Scientist: The target is a penicillin-binding protein from Deinococcus, possibly one domain of it: MKCPSGGLALGLLLMASPALAVPRLGEALPPHPWQTQRAPLELVVVYSHDCGDLGALWKDVLQAGVPVRAVNAEGVTAPAPGGVNVWRGEDATRFSRELRVRVYPSILLVREGRILSLWEGTIDLKALRELL

The starting minibinder is: GREQVRAFIRILRAILYQNRRYLTPAQERALRNMLAYFERMLRSSDAGARDARSFLYRTLAQRARRAADDGADEADAAFYYLLYELLERKLRQ

Computed backbone of the complex, before any changes:
């Protein structure tokens, strides 16, 4: 299930690039609080409070067997499962905007601090396992 | 062996199909070229790790180097390098 919030970022980028205003594969993550403690592989979930029930997504992401970083892209509190540390606030919003995330939730597979693969809404655990 | 080449095909398909909107045209062409090469390799009797490794180097490592040298796109260079390392690890397994 996808949140409707991502459209605003697309509209603001019309002047900058004719091709794409979306996250790029290979792109380094913007400044973030775990960058001195990064795992070799990690999943970064960028979501918002408008996403509704993401329980199935959280269940799938937590089955991946790699560290999970939750990023609340908005200033409004949004639920996450217990035991998942959620980064929120102005810096977390900027992180999402600098990556040009258009669709919430977006799930980033990050290797060595750079995006290797991205899913919108849900993940495919079978495909994810091939990339681990 | 042949199982490693099958693993490459699965990995390339996973990236290509899941990330269609996020791939540049150059990245997409590179992935499609690699996929076609490995699919041909499986059909032939000449499926070897040496040939696969050489092709990976020519296709990904050299593309990463050229992207970095041109200064045009650090993200592209990093993507090709990350993919190269991922596939190279499968050859070692």
């Amino acid at each position: 299930m996808k949140c409707p919030s991502g459209g605003l970022a697309l509209g603001l980028l019309l002047m900058a690039s004719p091709a794409l205003a979306v996250p790029r594969l290979g792109e380094a993550l913007p400044p973030h609080p775990w960058q001195t403690q990064r795992a070799p592989l990690e999943l970064v979930v960028v979501y918002s409070h408008d996403c509704g029930d993401l329980g199935a997504l959280w269940k799938d992401v937590l089955q991946a067997g790699v560290p999970v970083r939750a990023v609340n892209a908005e200033g409004v509190t949004a639920p996450a499962p217990g035991g998942v540390n959620v980064w929120r606030g102005e810096d977390a919003t900027r992180f999402s905007r600098e990556l040009r995330v258009r669709v919430y939730p977006s799930i980033l597979l990050v290797r060595e601090g750079r995006i290797l693969s991205l899913w919108e809404g849900t993940i495919d655990l079978k495909a994810l396992r091939e990339l681990l | 062996g042949r199982e490693q080449v099958r693993a490459f095909i699965r990995i390339l398909r996973a990236i290509l199909y899941q990330n269609r909107r996020y791939l540049t045209p150059a990245q997409e062409r590179a992935l499609r070229n690699m996929l076609a090469y490995f699919e041909r390799m499986l059909r032939s009797s000449d499926a070897g790790a040496r040939d696969a490794r050489s092709f990976l180097y020519r296709t990904l490592a050299q593309r990463a180097r050229r992207a970095a040298d041109d200064g045009a796109d650090e993200a592209d260079a990093a993507f090709y390098y990350l993919l190269y390392e991922l596939l190279e690890r499968k050859l070692r397994q």

Colleague: All structures and binding outcomes here are computed predictions, not laboratory measurements.

Scientist: In the binder, Asn19 in helix 1 hydrogen-bonds to target Ser117 and the Leu118 backbone, and Asp76 in helix 4 pairs with target Arg24. Are leucine in place of Asn19 and tyrosine in place of Asp76 expected to increase affinity?

Colleague: No, a large decrease is expected. The hydrogen bonds and salt bridge vanish. Leucine's side chain cannot hydrogen-bond and tyrosine is uncharged, so either change could be responsible.

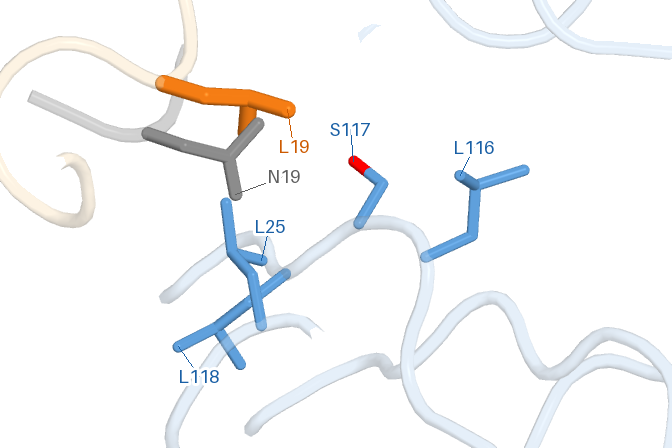
Leucine (orange) in place of Asn19 (gray), with target Leu25, Ser117 and Leu118 (blue). Here and below, any dashes link polar atoms that lie close in one sampled model; some don't hold up in repeat predictions, and the text doesn't count them.

Scientist: Gln18 hydrogen-bonds to target Trp119, while Arg89 sits near the target's like-charged Arg111. With glycine in place of Gln18 and aspartate in place of Arg89, does predicted binding go down?

Colleague: No, it stays about level. Glycine gives up the bond, but Asp89 forms a salt bridge with target Arg111, perhaps compensating. The starting design remains our template, the best so far.

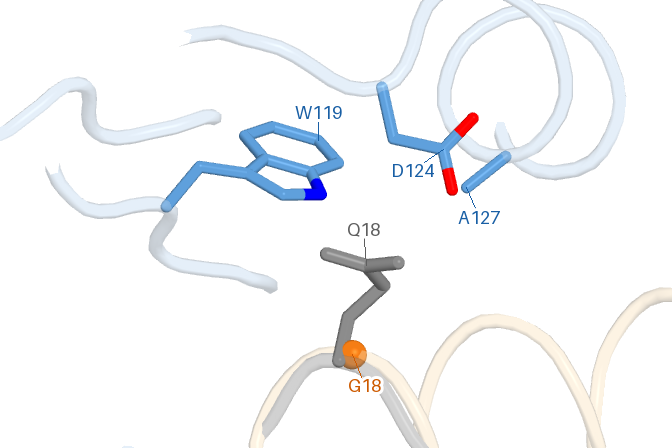
Glycine in place of Gln18, with target Trp119, Asp124 and Ala127.

Scientist: In helix 4, Ala78 touches target Gly26 and Arg114, and Glu85 pairs with target Arg111. Do glycine in place of Ala78 and asparagine in place of Glu85 undermine the template?

Colleague: No, the design is predicted to keep pace. Both positions nearly lose contact, which new hydrogen bonds to the target backbone elsewhere may offset.

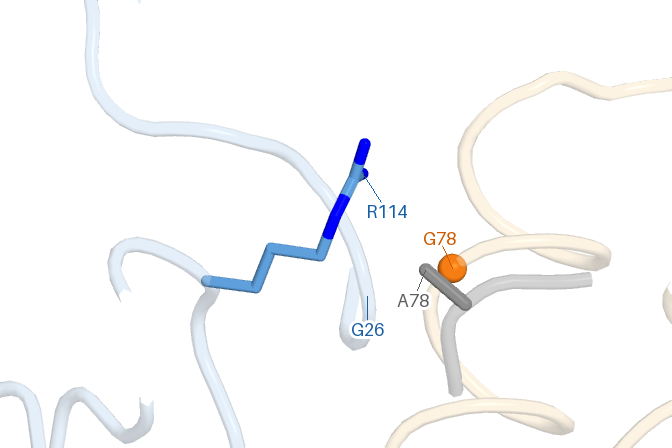
Glycine in place of Ala78, with target Gly26 and Arg114.

Scientist: Asn19 and Phe79 both lie against target Leu25. Is methionine in place of each expected to increase affinity?

Colleague: No, a sharp drop is expected. Both methionines still touch that leucine, but position 19 loses its hydrogen bonds. The target strand there may need asparagine's compact polar shape, though Met79 could contribute.

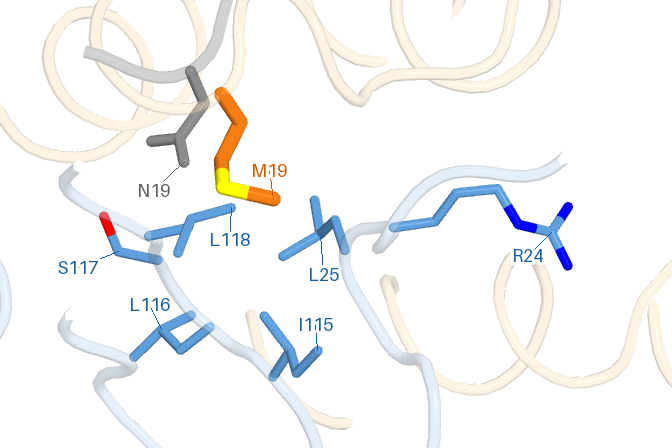
Methionine in place of Asn19, with target Leu25, Ser117 and Leu118.

Scientist: Thr24, in a binder loop, grazes target Arg24, and Thr59 in helix 3 has no lasting contact. With serine in place of Thr24 and alanine in place of Thr59, does predicted binding fall?

Colleague: No, it rises instead, and this becomes the template. Ser24 settles against target Arg24, and binder Tyr22 and Gln27 gain hydrogen bonds to the target's Leu25 backbone. The smaller serine may seat the loop better, but neither change appears alone.

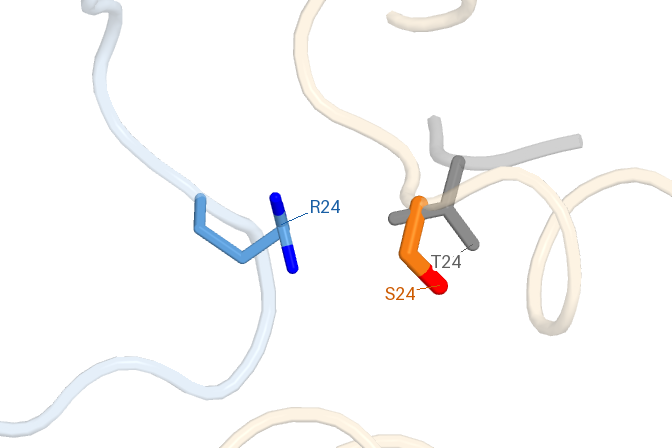
Serine in place of Thr24, with target Arg24.

Scientist: Ile15 now hardly reaches target Leu25, and Glu85 lies near target Glu112. Do tryptophan in place of Ile15 and tyrosine in place of Glu85 undermine the template?

Colleague: Yes, predicted binding suffers badly. Trp15 contacts target Leu25 and Leu131, and Tyr85 meets target Arg111, but binder residues 18, 19 and 22 lose contacts. Tryptophan's bulk may displace them.

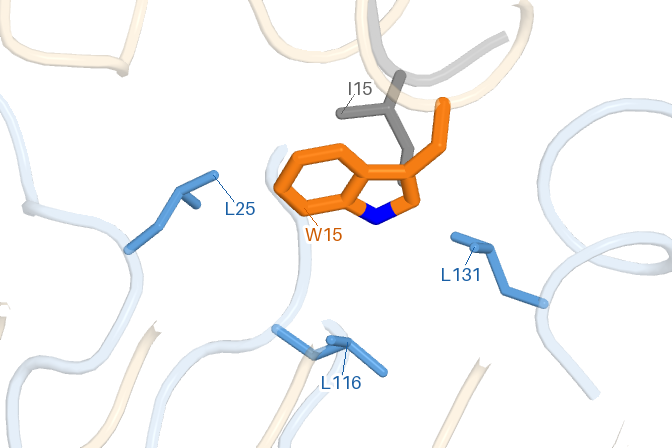
Tryptophan in place of Ile15, with target Leu25, Leu116 and Leu131.

Scientist: Asn19 bonds to target Ser117 and Leu118, and Ser24 rests on target Arg24. Should histidine in place of Asn19 and asparagine in place of Ser24 raise predicted affinity?

Colleague: No, a large decrease is expected. His19 keeps those bonds, but Asn24 scarcely reaches the arginine, and the bonds to the target's Leu25 backbone disappear. Either larger side chain might unseat the loop.

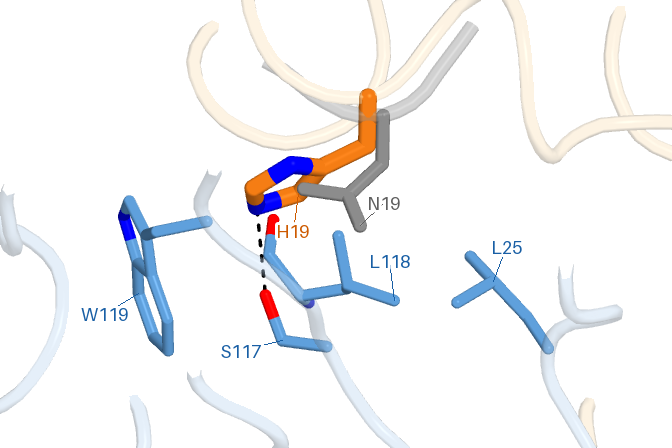
Histidine in place of Asn19, with target Ser117, Leu118 and Trp119.

Scientist: Ile11 in helix 1 touches target Glu130, and Ala75 in helix 4 touches target Gly26. With arginine in place of Ile11 and phenylalanine in place of Ala75, does predicted binding go down?

Colleague: Yes, steeply. Arg11 bonds to the target's Glu130 backbone, while Phe75 trades target Gly26 for Arg24 and Glu27. A ring may not fit where alanine does, though Arg11 could share the blame.

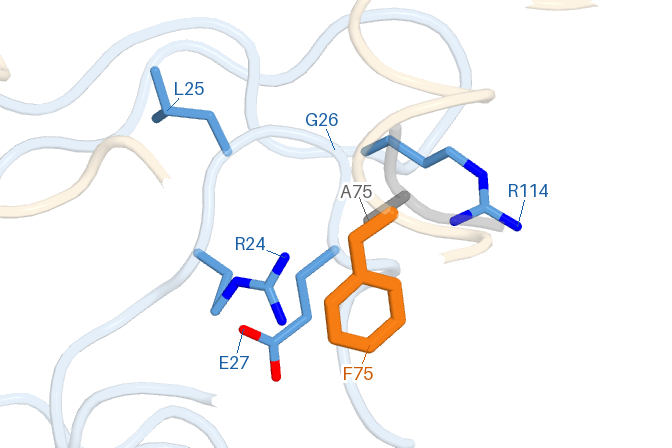
Phenylalanine in place of Ala75, with target Arg24, Gly26 and Glu27.

Scientist: Do threonine in place of Ser24 and aspartate in place of Ala75, at the contacts with target Arg24 and Gly26, undermine the template?

Colleague: Yes, predicted binding weakens, although Asp75 gains a salt bridge with target Arg114. It also lies against the target's negative Glu27, and Thr24 only brushes target Arg24. Either could outweigh the bridge.

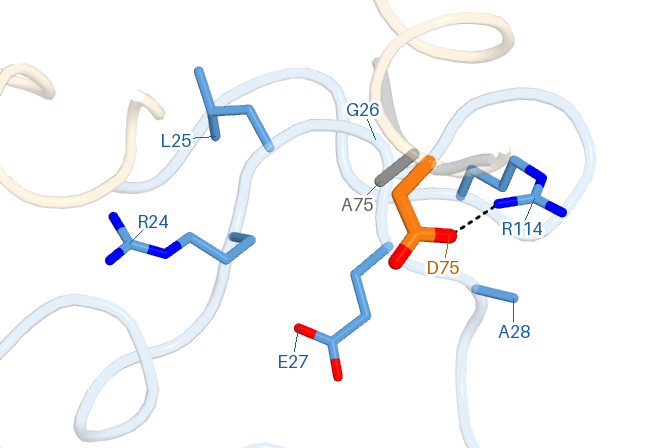
Aspartate in place of Ala75, with target Gly26, Glu27 and Arg114.

Scientist: In the binder loop, Tyr22 nestles among target Val22, Pro23, Leu25 and Leu118 and bonds to Glu120. Binder Leu23 touches target Leu25. Are methionine in place of Tyr22 and phenylalanine in place of Leu23 expected to increase affinity?

Colleague: No, a large loss is expected. Met22 keeps the nonpolar contacts but loses target Glu120, and Phe23 keeps its partner. The site may prefer a ring at 22, or Phe23 may crowd the loop.

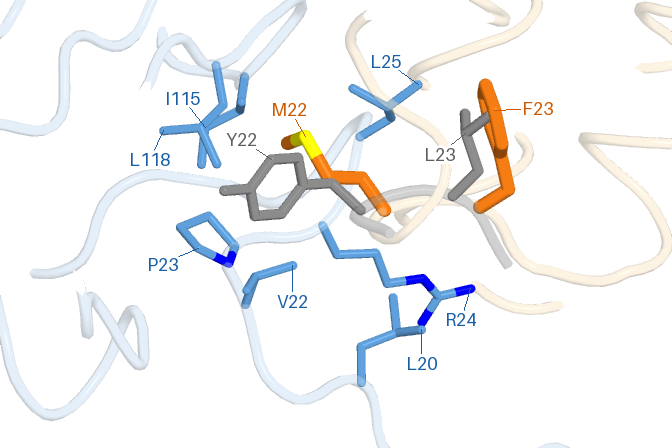
Methionine in place of Tyr22 and phenylalanine in place of Leu23, with target Val22, Pro23, Leu25 and Leu118.

Scientist: Arg21 in that loop pairs with target Glu120, and Leu82 in helix 4 leans on target Arg111. With lysine in place of each, does predicted binding drop?

Colleague: Yes, it drops, even though Lys21 keeps the salt bridge and Lys82 adds one with target Glu112. Positive charge beside target Arg111 may be costly.

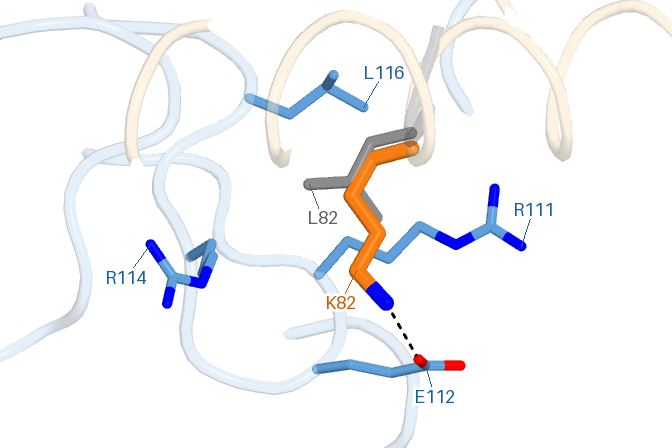
Lysine in place of Leu82, with target Arg111, Glu112 and Arg114.

Scientist: Ala75 and Ala78 both touch target Gly26. Do glutamine in place of Ala75 and tryptophan in place of Ala78 undermine the template?

Colleague: Yes, modelled binding is weaker. Gln75 bonds to target Arg24, while Trp78 touches target Arg114 but leaves Gly26. Small side chains probably let helix 4 fit this target loop better.

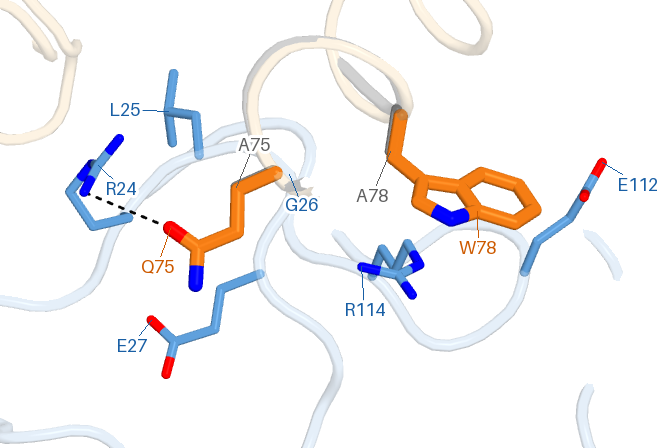
Glutamine in place of Ala75 and tryptophan in place of Ala78, with target Arg24, Gly26 and Arg114.

Scientist: Tyr22 spans target Pro23, Leu25 and Glu120, while Arg66 in helix 3 has no regular partner. Should histidine in place of Tyr22 and glutamate in place of Arg66 raise predicted affinity?

Colleague: No, little change is expected, and the template stays. His22 keeps most contacts and adds a bond to the target's Pro23 backbone, suggesting another polar ring can serve.

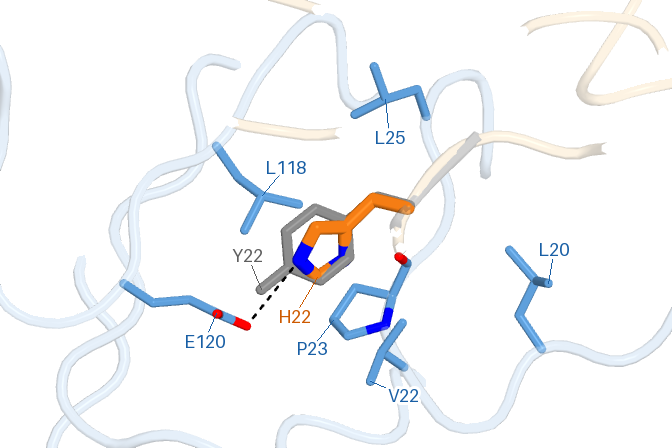
Histidine in place of Tyr22, with target Pro23, Leu25 and Glu120.

Scientist: Take histidine in place of Tyr22 again, with tyrosine in place of Ile15, which only skims target Leu25. Does predicted binding go down?

Colleague: No, it goes up, and both changes enter the template. Tyr15 touches target Leu131 and bonds to the Leu116 backbone, while binder Gln18 gains bonds to target Ser117 and Leu118. His22 again bonds to target Pro23 but loses Glu120. The previous design points toward Tyr15 as the cause, though the pair may cooperate.

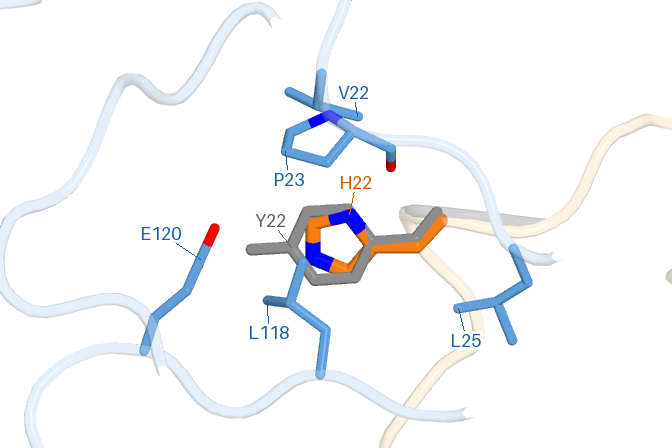
Histidine in place of Tyr22, with target Val22, Pro23, Leu25 and Leu118.

Scientist: Ala26 in helix 2 makes no lasting contact, and Glu74 in helix 4 pairs with target Arg114. Do leucine in place of Ala26 and proline in place of Glu74 undermine the template?

Colleague: Yes, severely, in the prediction. Leu26 finds no partner, and Pro74 loses the salt bridge. That loss, or proline's rigid backbone, is a plausible cause, but Leu26 cannot be excluded.

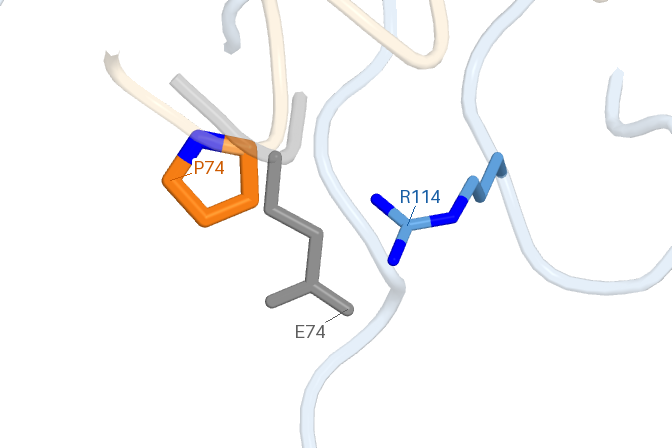
Proline in place of Glu74, with target Arg114.

Scientist: Phe8 in helix 1 lacks steady target contact, while Leu82 now touches target Arg111, Glu112, Arg114 and Leu116. Are leucine in place of Phe8 and methionine in place of Leu82 expected to increase affinity?

Colleague: No, about the same affinity is expected. Met82 keeps those partners except Glu112, so a similar nonpolar chain seems sufficient.

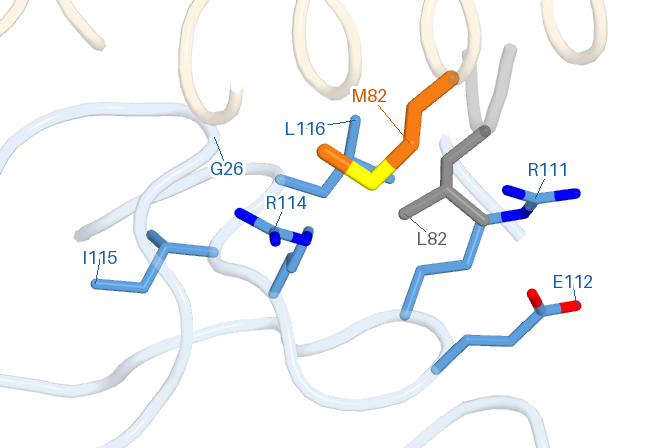
Methionine in place of Leu82, with target Arg111, Arg114 and Leu116.

Scientist: Gln18 bonds to target Ser117, Leu118 and Trp119, and Ala75 touches target Gly26. With isoleucine in place of Gln18 and serine in place of Ala75, does predicted binding fall?

Colleague: Yes, it falls. Ile18 makes only packing contacts, with target Trp119, Ala127 and Leu131, and Ser75 sits loosely. The lost bonds may matter in this template, but glycine at 18 is tolerated in an earlier design, so Ser75 is also suspect.

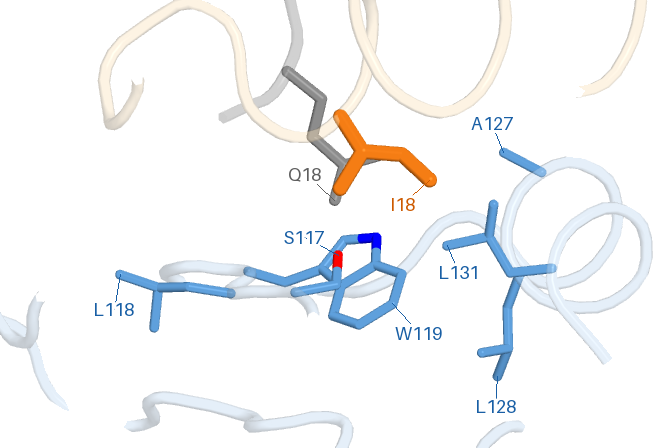
Isoleucine in place of Gln18, with target Trp119, Ala127 and Leu131.

Scientist: Tyr15 bonds to the target's Leu116 backbone, and Asp73, in a binder loop, pairs with target Arg24. Do phenylalanine in place of Tyr15 and glutamate in place of Asp73 undermine the template?

Colleague: No, predicted binding keeps pace. Both interactions go, but Phe15 lies against target Leu25, Leu116, Ser117 and Leu131. The ring may matter more than its hydroxyl.

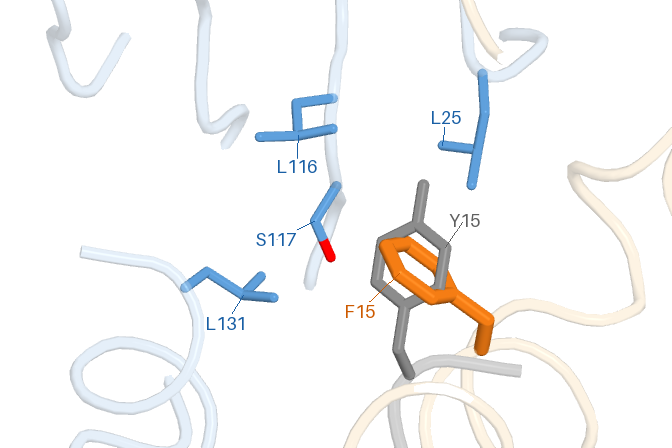
Phenylalanine in place of Tyr15, the old binder overlaid on the new pose, with target Leu25, Leu116, Ser117 and Leu131.

Scientist: Which design comes out best overall?

Colleague: The one carrying Tyr15, His22, Ser24 and Ala59. Its interface is confidently modelled, and it is predicted to bind better than the start: GREQVRAFIRILRAYLYQNRRHLSPAQERALRNMLAYFERMLRSSDAGARDARSFLYRALAQRARRAADDGADEADAAFYYLLYELLERKLRQ

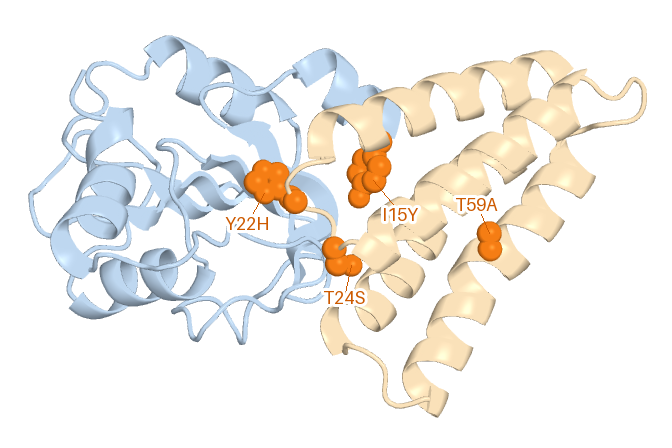
The final complex, with the target pale blue, the binder pale orange and side chains differing from the start as orange spheres.

Scientist: What does this target want from a binder?

Colleague: Since the changes come in pairs, these preferences are inferences. Along the target strand from Leu116 to Glu120, the predictions favor tyrosine or phenylalanine at binder position 15, asparagine at 19 and, less firmly, glutamine at 18. Against the target loop around Leu25, they favor a polar ring at 22, serine at 24 and alanine at 75. Near target Arg111 and Arg114, they favor glutamate at 74, a small residue at 78 and leucine or methionine at 82.

They argue against replacing Asn19, enlarging Ala75, or using tryptophan at 15 or 78, proline at 74 or lysine at 82. A close fit to the target's backbone appears to count for more than extra bulk or an added salt bridge.